A phenylalanine on a β-strand marks this site, with a valine on a neighbouring loop and acidic and arginine side chains around them. The target is a peptidase M10 metallopeptidase domain-containing protein from Bacillales, and the binder is a nanobody. Every structure and outcome here is computed from models of the pair, with nothing measured.

Target sequence: MKKIVLGLIVTTSLFTGINSVSAHNLPNAGSESKGWKYVGSHWPSTSTKYFEATTDTWESRFKSGASKFRSESGSKFSISEVSVGNTQNFIENYSSSSATWVARRTVYSVSNDHPARWRIQFNSAKSANSWTTVAAHEIGHVFGLDDLYEGYNNKKLMYGYDSGVRYMQSSDKAGFNYIY

Starting nanobody: EVQLVESGGGLVEAGGSLRLSCVASGLGDSKYLRAWFRQVPGQEREFVSHILWRGRSTYYADSVKGRFTISRDNAKNAMYLQMNELKPDDTAVYYCAAVRLSSGWGTSEEFYDFWGQGTQVTVSS

Predicted structure:
Amino acid sequence: MKKIVLGLIVTTSLFTGINSVSAHNLPNAGSESKGWKYVGSHWPSTSTKYFEATTDTWESRFKSGASKFRSESGSKFSISEVSVGNTQNFIENYSSSSATWVARRTVYSVSNDHPARWRIQFNSAKSANSWTTVAAHEIGHVFGLDDLYEGYNNKKLMYGYDSGVRYMQSSDKAGFNYIY
Amino acid sequence: EVQLVESGGGLVEAGGSLRLSCVASGLGDSKYLRAWFRQVPGQEREFVSHILWRGRSTYYADSVKGRFTISRDNAKNAMYLQMNELKPDDTAVYYCAAVRLSSGWGTSEEFYDFWGQGTQVTVSS
């Protein structure tokens, strides 16, 4: 595989650095061999809302990924588009030929493993085998799963390299059930 | 340097219409949320409306919803506020404002980093 999908950049608030850790922080219980890892934060519930700050093409690709994620989870999760005044979560495109990632999720103001906001960026200067899978993978980060890198995980939704179309498998679901 | 310049204020009779413009320089990208606020002397600035610079989403204060329309012209780097069915209570100095989406934002003036100098709108009874 020639391209690397970097699915996670975590940004903390100005009050971090001393004590954002509390009794609600989840242990790092996952591993490559378990087929899921915890990214260290997760949206506070199985329902999230967003607005799109992007083009119709990237909006359509994200909606396709959200539909895939919801369907494969057995409708455990809800990802709903709302107006800009009703959420601070958003998707956007970004263009950089020098970046190594095709998409990434950023979180803000994390307290007790719960971010106050997230965004997903799609790198419009890159290509991917399946943007639907890339979008669903980034939603996986919103709900708390980290990238997997071992080759025996290469068909799982949270595999961190572009191995083509991937699916939420029982191990990905075990990770989500640990968090929610 | 970011500059926001409002224009189009003036005197109008109640029930009338007015169109405000805000031309920006130095913002340069689609990563800003742009907004209209208004201020009556002796009061804090009141949120009126905001608009995404990329995407299709707008948002309005309840007091203006259905009467005011926010819009944009990205080629001119301009934002507009079409104000219809004006009331004496709409009399204020109108400001345009902006904030980077990544900074977090809300409907209070403290969330916005850049401000114009304002344009007076006066609605006579």
């Amino acid at each position: 595989m020639k391209k690397i999908v970097l699915g996670l950049i975590v940004t903390t608030s100005l009050f971090t650095g001393i004590n954002s850790v509390s009794a609600h922080n989840l242990p790092n219980a996952g591993s490559e061999s378990k087929g899921w890892k915890y990214v260290g934060s997760h949206w506070p519930s199985t329902s999230t809302k967003y607005f799109e700050a992007t083009t119709d093409t990237w909006e359509s690709r994200f909606k396709s990924g959200a539909s895939k994620f919801r369907s494969e989870s057995g409708s455990k999760f809800s990802i709903s588009e709302v107006s800009v005044g009703n959420t601070q979560n958003f998707i956007e495109n970004y263009s950089s030929s020098s970046a190594t990632w095709v998409a990434r999720r950023t979180v803000y103001s994390v307290s007790n493993d719960h971010p106050a906001r997230w965004r997903i960026q799609f790198n419009s200067a890159k290509s991917a085998n399946s943007w639907t899978t890339v979008a669903a993978h980034e939603i996986g980060h919103v709900f708390g799963l980290d990238d997997l890198y071992e080759g025996y995980n290469n068909k799982k939704l949270m595999y961190g390299y572009d191995s083509g179309v991937r699916y939420m498998q029982s191990s990905d679901k075990a990770g989500f059930n640990y968090i929610y | 340097e970011v500059q926001l310049v409002e224009s189009g204020g003036g005197l109008v009779e109640a029930g009338g219409s007015l169109r405000l413009s805000c031309v920006a320089s130095g913002l340069g990208d689609s990563k800003y949320l742009r907004a209209w606020f208004r201020q009556v002397p002796g009061q804090e600035r009141e949120f009126v409306s905001h608009i995404l610079w990329r995407g299709r989403s707008t948002y309005y204060a309840d007091s203006v919803k259905g009467r005011f329309t926010i819009s944009r012209d990205n080629a001119k780097n301009a934002m507009y506020l079409q104000m219809n069915e004006l009331k004496p209570d709409d009399t204020a100095v109108y400001y345009c404002a902006a904030v980077r989406l990544s900074s977090g934002w809300g409907t209070s003036e403290e969330f916005y980093d850049f401000w114009g100098q304002g344009t007076q709108v006066t609605v006579s009874s």

Numbering runs sequentially along each chain, without an antibody scheme. Swaps are always in the nanobody, and the parent is the best design so far.

## Positions 54, 57 and 102

Q: Binder Arg54 rests on target Ala53 and Thr54, binder Ser57 packs and hydrogen-bonds at target Val84, and binder Ser102's backbone bonds to target Arg117. What's the verdict on Arg54Asn + Ser57Tyr + Ser102Arg?

A: Unfavorable: weaker predicted binding, so the parent stays. The model cannot place this variant reliably, and no single swap can be blamed.

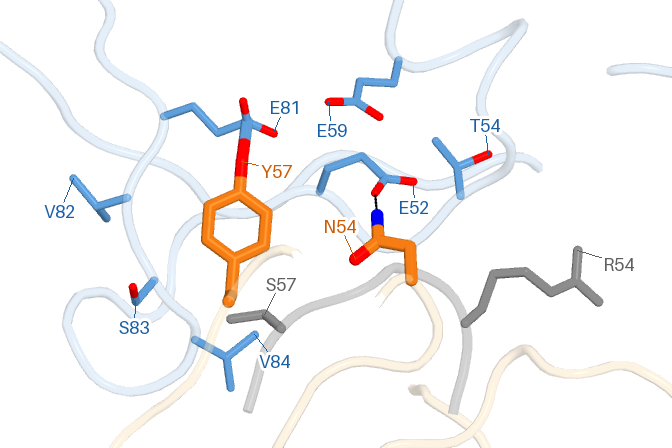
Ser57Tyr and Arg54Asn near target Thr54 and Val84, with old side chains gray, new ones orange and target residues blue. Throughout, dashed lines are the polar contacts of just the one model drawn; the text goes by what most predictions agree on, which may be fewer bonds.

## Positions 31, 56 and 103

Q: Binder Lys31 grazes target Glu92 and Tyr94, binder Arg56 salt-bridges target Asp56 and Glu59, and binder Ser103 skims target Arg117. How does predicted affinity respond to Lys31Asn + Arg56Lys + Ser103Arg?

A: It rises sharply, and all three swaps carry forward. Asn31 hydrogen-bonds to target Glu92 and the Ala53 backbone, Lys56 keeps the Asp56 bridge, and Arg103 still only skims Arg117. Binder Gly55 gains a backbone-to-backbone bond with target Thr54. The added hydrogen bonds may help, but the swaps share the credit.

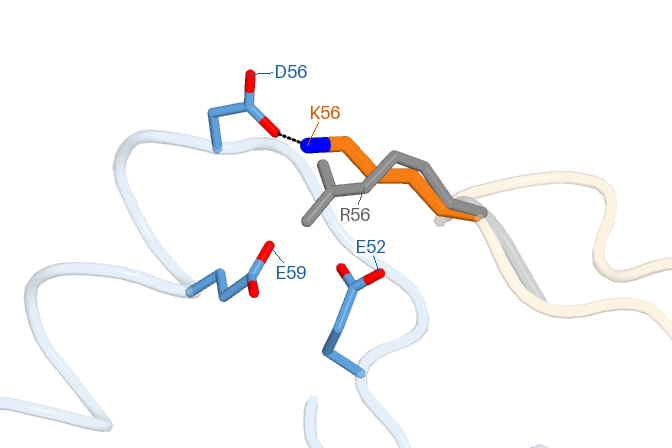
Arg56Lys beside target Glu52, Asp56 and Glu59.

## Position 57

Q: Binder Ser57 lies against target Ser83 and Val84, bonding to the valine's backbone. Can Ser57Gly out-bind the parent?

A: Yes, in the prediction it can, and it becomes the parent. Gly57 hardly reaches Val84, but binder Trp105 now bonds to that backbone. Removing the serine side chain may let the tryptophan settle better.

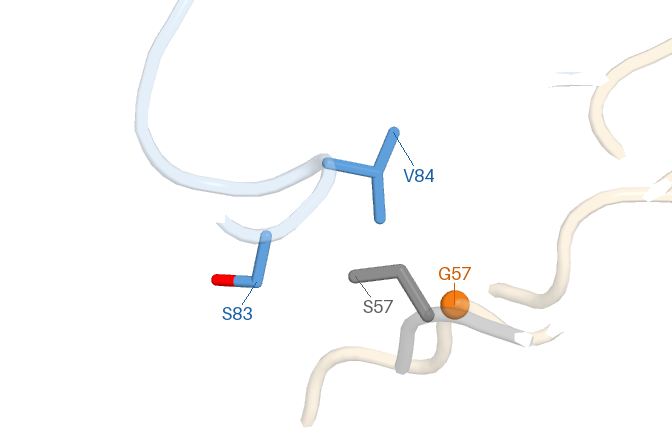
Ser57Gly beside target Ser83 and Val84.

## Position 52

Q: Binder Leu52 packs against target Phe51 and Val84. What's the verdict on Leu52Val?

A: Strongly unfavorable: much weaker predicted binding. Valine keeps both partners and adds target Ala53, and binder Lys56 gains a bridge to target Glu59. However, binder Asn31, Arg54 and Gly55 lose hydrogen bonds to target Glu92, Asn93 and Thr54, respectively. A shorter side chain, branched near the backbone, probably shifts how the loops sit.

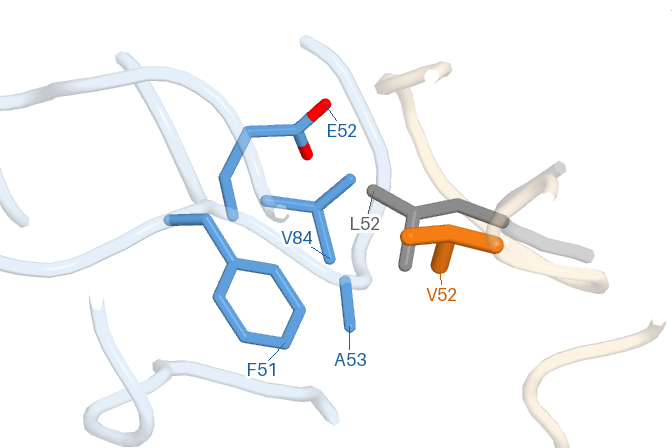
Leu52Val among target Phe51, Ala53 and Val84.

## Position 59

Q: Binder Tyr59 leans on target Gly85. What happens to predicted affinity with Tyr59Ile?

A: It rises, and the swap is kept. Isoleucine covers target Val84 as well as Gly85, although binder Lys56 loses its bridge to target Asp56. A compact hydrocarbon seems to fit this nonpolar patch well enough to outweigh an exposed charge pair.

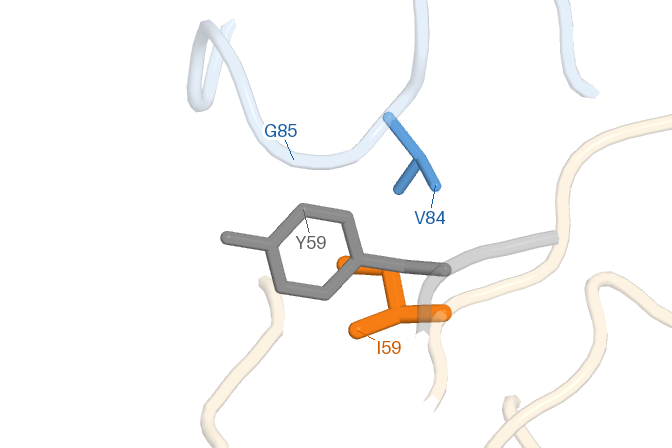
Tyr59Ile against target Val84 and Gly85.

## Position 55

Q: Binder Gly55 bonds backbone to backbone with target Thr54. Can Gly55Tyr out-bind the parent?

A: No, it is predicted to fall far short. Tyrosine lies along target Ala53, Thr54 and Thr55 and bonds to Asn93, but the backbone link goes. Binder Arg54 also loses its packing and its hydrogen bond. The ring apparently makes its contacts by displacing better ones.

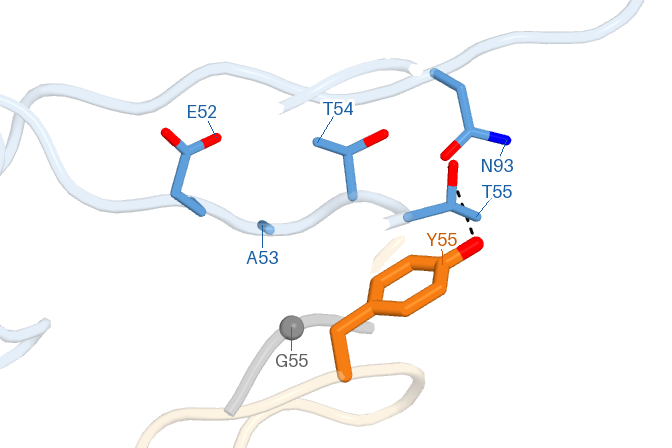
Gly55Tyr near target Ala53, Thr54, Thr55 and Asn93.

## Position 101

Q: Binder Leu101 sits against target Phe51 and Phe90. What's the verdict on Leu101Ile?

A: Strongly unfavorable: much weaker modelled binding. Isoleucine touches the same rings, yet binder Asn31 loses target Glu92 and binder Arg54 leaves target Ala53. Since the side chains are isomers, the position of the branch is the likely cause.

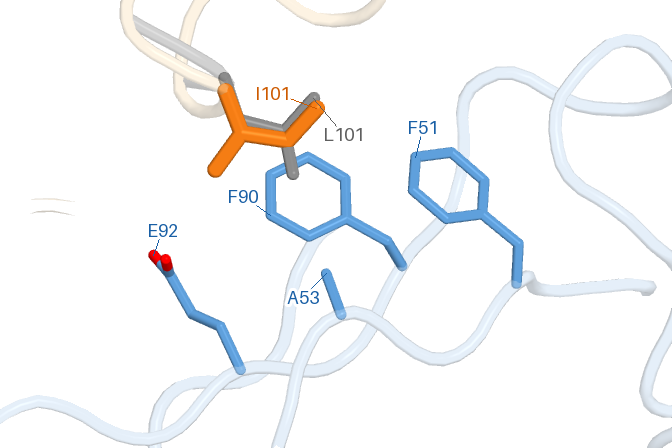
Leu101Ile beside target Phe51 and Phe90.

## Position 55 again

Q: The parent's Gly55 still holds the backbone of target Thr54. How does predicted affinity change with Gly55Lys?

A: It falls steeply. Lysine forms salt bridges with target Glu52 and Glu59, but the backbone link disappears and binder Arg54 slips off target Ala53. As with tyrosine, a side chain here seems to prevent the close approach that glycine allows.

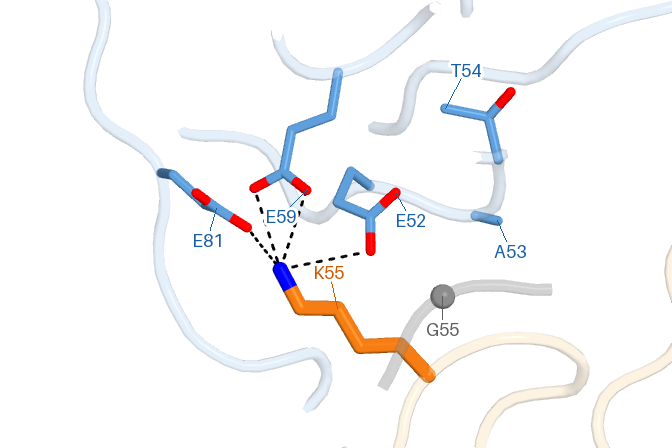
Gly55Lys near target Glu52, Thr54 and Glu59.

## Positions 54, 102 and 103

Q: Binder Arg54 packs on target Ala53 and Thr54 and bonds to the Asn93 backbone. At target Arg117, binder Ser102 makes a backbone bond and binder Arg103 a glancing contact. Can Arg54Tyr + Ser102Thr + Arg103His out-bind the parent?

A: No, the prediction puts it far behind. Thr102 keeps the bond and adds packing on target Tyr108 and Arg119, while His103 remains peripheral. Tyr54 only brushes the target, and binder Trp105 loses its bonds to the target's Val84 and Thr87 backbone. Those losses may matter, but cannot be assigned to one swap.

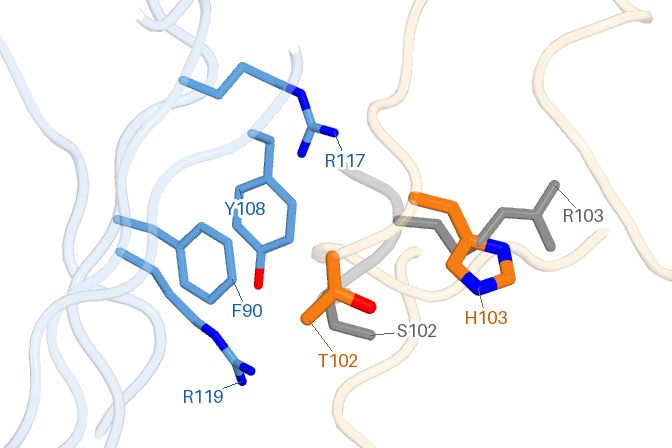
Ser102Thr and Arg103His near target Tyr108, Arg117 and Arg119.

## Position 54

Q: Binder Arg54 spans target Ala53, Thr54 and the Asn93 backbone. What's the verdict on Arg54His alone?

A: Strongly unfavorable: much weaker predicted binding. Histidine scarcely touches Ala53 and Thr54 and misses Asn93, and binder Gly55 loses its backbone bond. Arginine's reach probably matters, letting it pack along its length and donate a hydrogen bond at its tip.

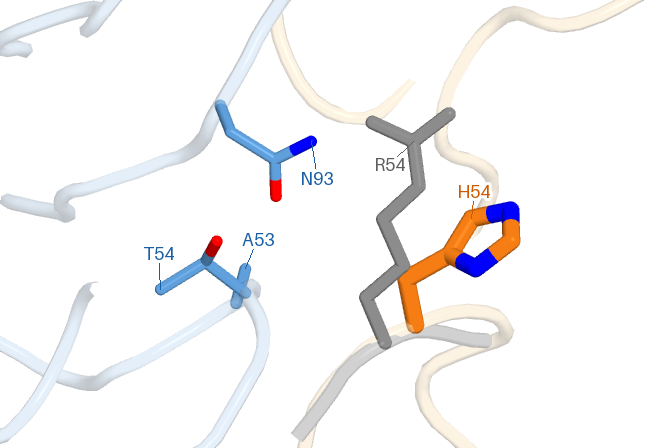
Arg54His near target Ala53, Thr54 and Asn93.

## Positions 52, 59 and 102

Q: Binder Leu52 contacts target Phe51 and Val84, binder Ile59 covers target Val84 and Gly85, and binder Ser102 bonds to target Arg117. What does Leu52Phe + Ile59Met + Ser102Leu do to predicted affinity?

A: It falls a long way. Phe52 keeps leucine's partners, but Met59 only grazes Gly85 and Leu102 loses the bond. Binder Arg54 and Leu101 also give up packing, while binder Lys56 bridges target Asp56 and Glu59. The larger side chains may together unseat the loops.

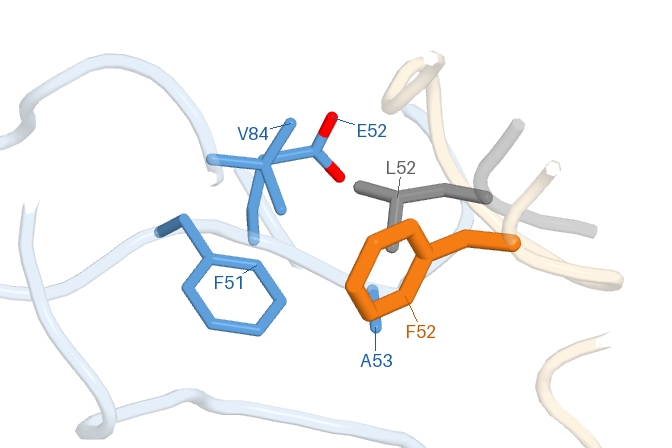
Leu52Phe beside target Phe51 and Val84.

## Position 52 again

Q: Binder Leu52 remains against target Phe51 and Val84. Can Leu52Ile out-bind the parent?

A: No, it is predicted to fall short. Like valine, isoleucine adds target Ala53, while binder Asn31 loses target Glu92. Binder Arg54's packing goes too. Both replacements branch at the β-carbon, which suggests that this spot prefers leucine's more distant branch.

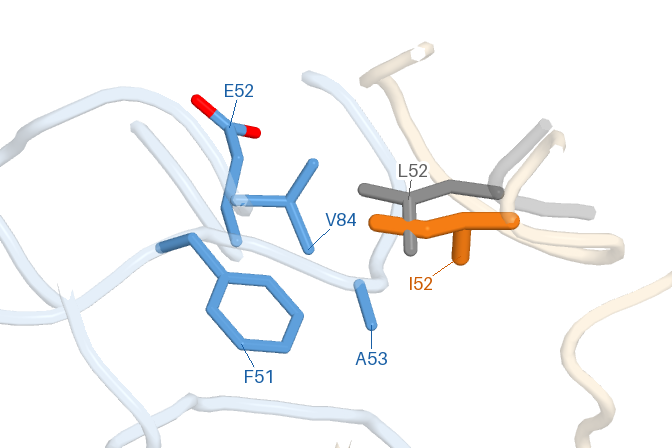
Leu52Ile among target Phe51, Ala53 and Val84.

## Position 103

Q: Binder Arg103 makes only slight contact with target Arg117. What's the verdict on Arg103Ser, a return to the starting residue?

A: Unfavorable: weaker predicted binding. Serine touches Arg117 just as lightly, while binder Trp105 trades its bond to the target's Val84 backbone for one to Gln88. Arginine evidently contributes, perhaps by shaping CDR3, though its own contacts do not explain how.

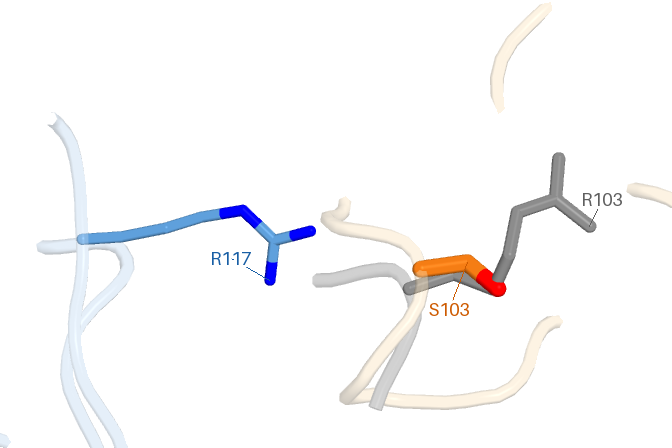
Arg103Ser beside target Arg117.

## Positions 52, 55 and 105

Q: Binder Leu52 packs on target Phe51 and Val84, and binder Gly55 bonds to target Thr54. Binder Trp105 lies across target Phe51, Val84, Gly85 and Gln88, hydrogen-bonding to that loop. How does predicted affinity change with Leu52Ser + Gly55Leu + Trp105Val?

A: It falls sharply, and no dependable pose emerges. Losing hydrophobic bulk and filling the glycine position could both contribute, but tryptophan's share is not isolated.

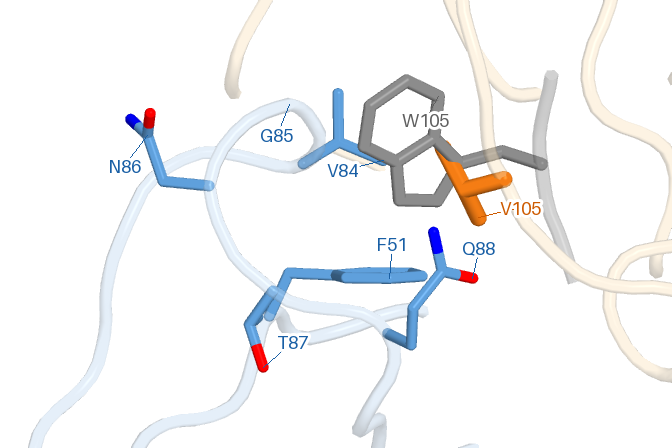
Trp105Val near target Phe51, Val84, Thr87 and Gln88.

## Position 31

Q: Binder Asn31 hydrogen-bonds to target Glu92 and the Ala53 backbone. Can Asn31Ile out-bind the parent?

A: No, it is predicted to fall far short, and its placement is uncertain. Isoleucine's side chain cannot hydrogen-bond, so it would probably leave those polar groups without a partner.

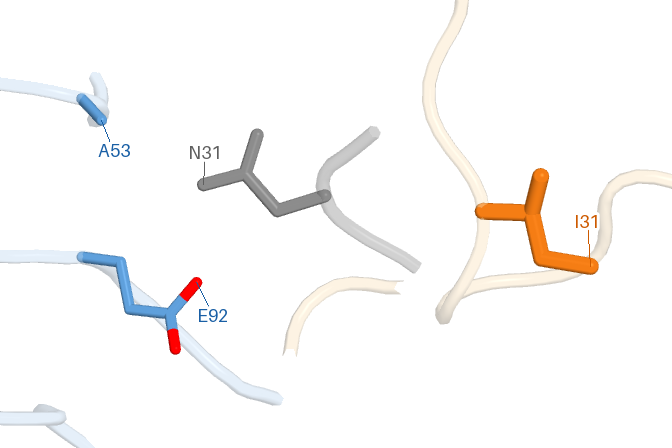
Asn31Ile, laid onto the parent's pose, near target Ala53 and Glu92.

## What the predictions favor

The best design carries Lys31Asn + Arg56Lys + Ser57Gly + Tyr59Ile + Ser103Arg. It is predicted to bind far better than the start, with a confidently modelled interface.

Final nanobody: EVQLVESGGGLVEAGGSLRLSCVASGLGDSNYLRAWFRQVPGQEREFVSHILWRGKGTIYADSVKGRFTISRDNAKNAMYLQMNELKPDDTAVYYCAAVRLSRGWGTSEEFYDFWGQGTQVTVSS

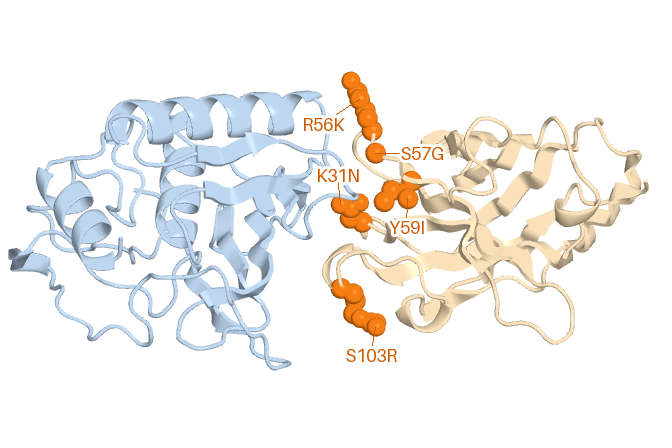
The final complex, target pale blue and binder pale orange, with side chains that differ from the start as orange spheres.

The predictions favor a hydrophobic centre over target Phe51, Val84 and Phe90, supplied by binder Leu52, Leu101 and Trp105. Both leucines are preferred to the β-branched replacements tried, whereas isoleucine suits binder position 59, against target Val84 and Gly85.

Around that centre, they favor well-placed hydrogen bonds: binder Asn31 to target Ala53 and Glu92, the long Arg54 to the target's Asn93 backbone, and the Ser102 backbone to target Arg117. Glycine does best at binder positions 55 and 57, and arginine beats serine at 103.

The changes to avoid are a bulky side chain at binder position 55, a short ring at 54 and a hydrocarbon at 31. In these models, extra salt bridges do not make up for disturbing the close fit along target Ala53 and Thr54.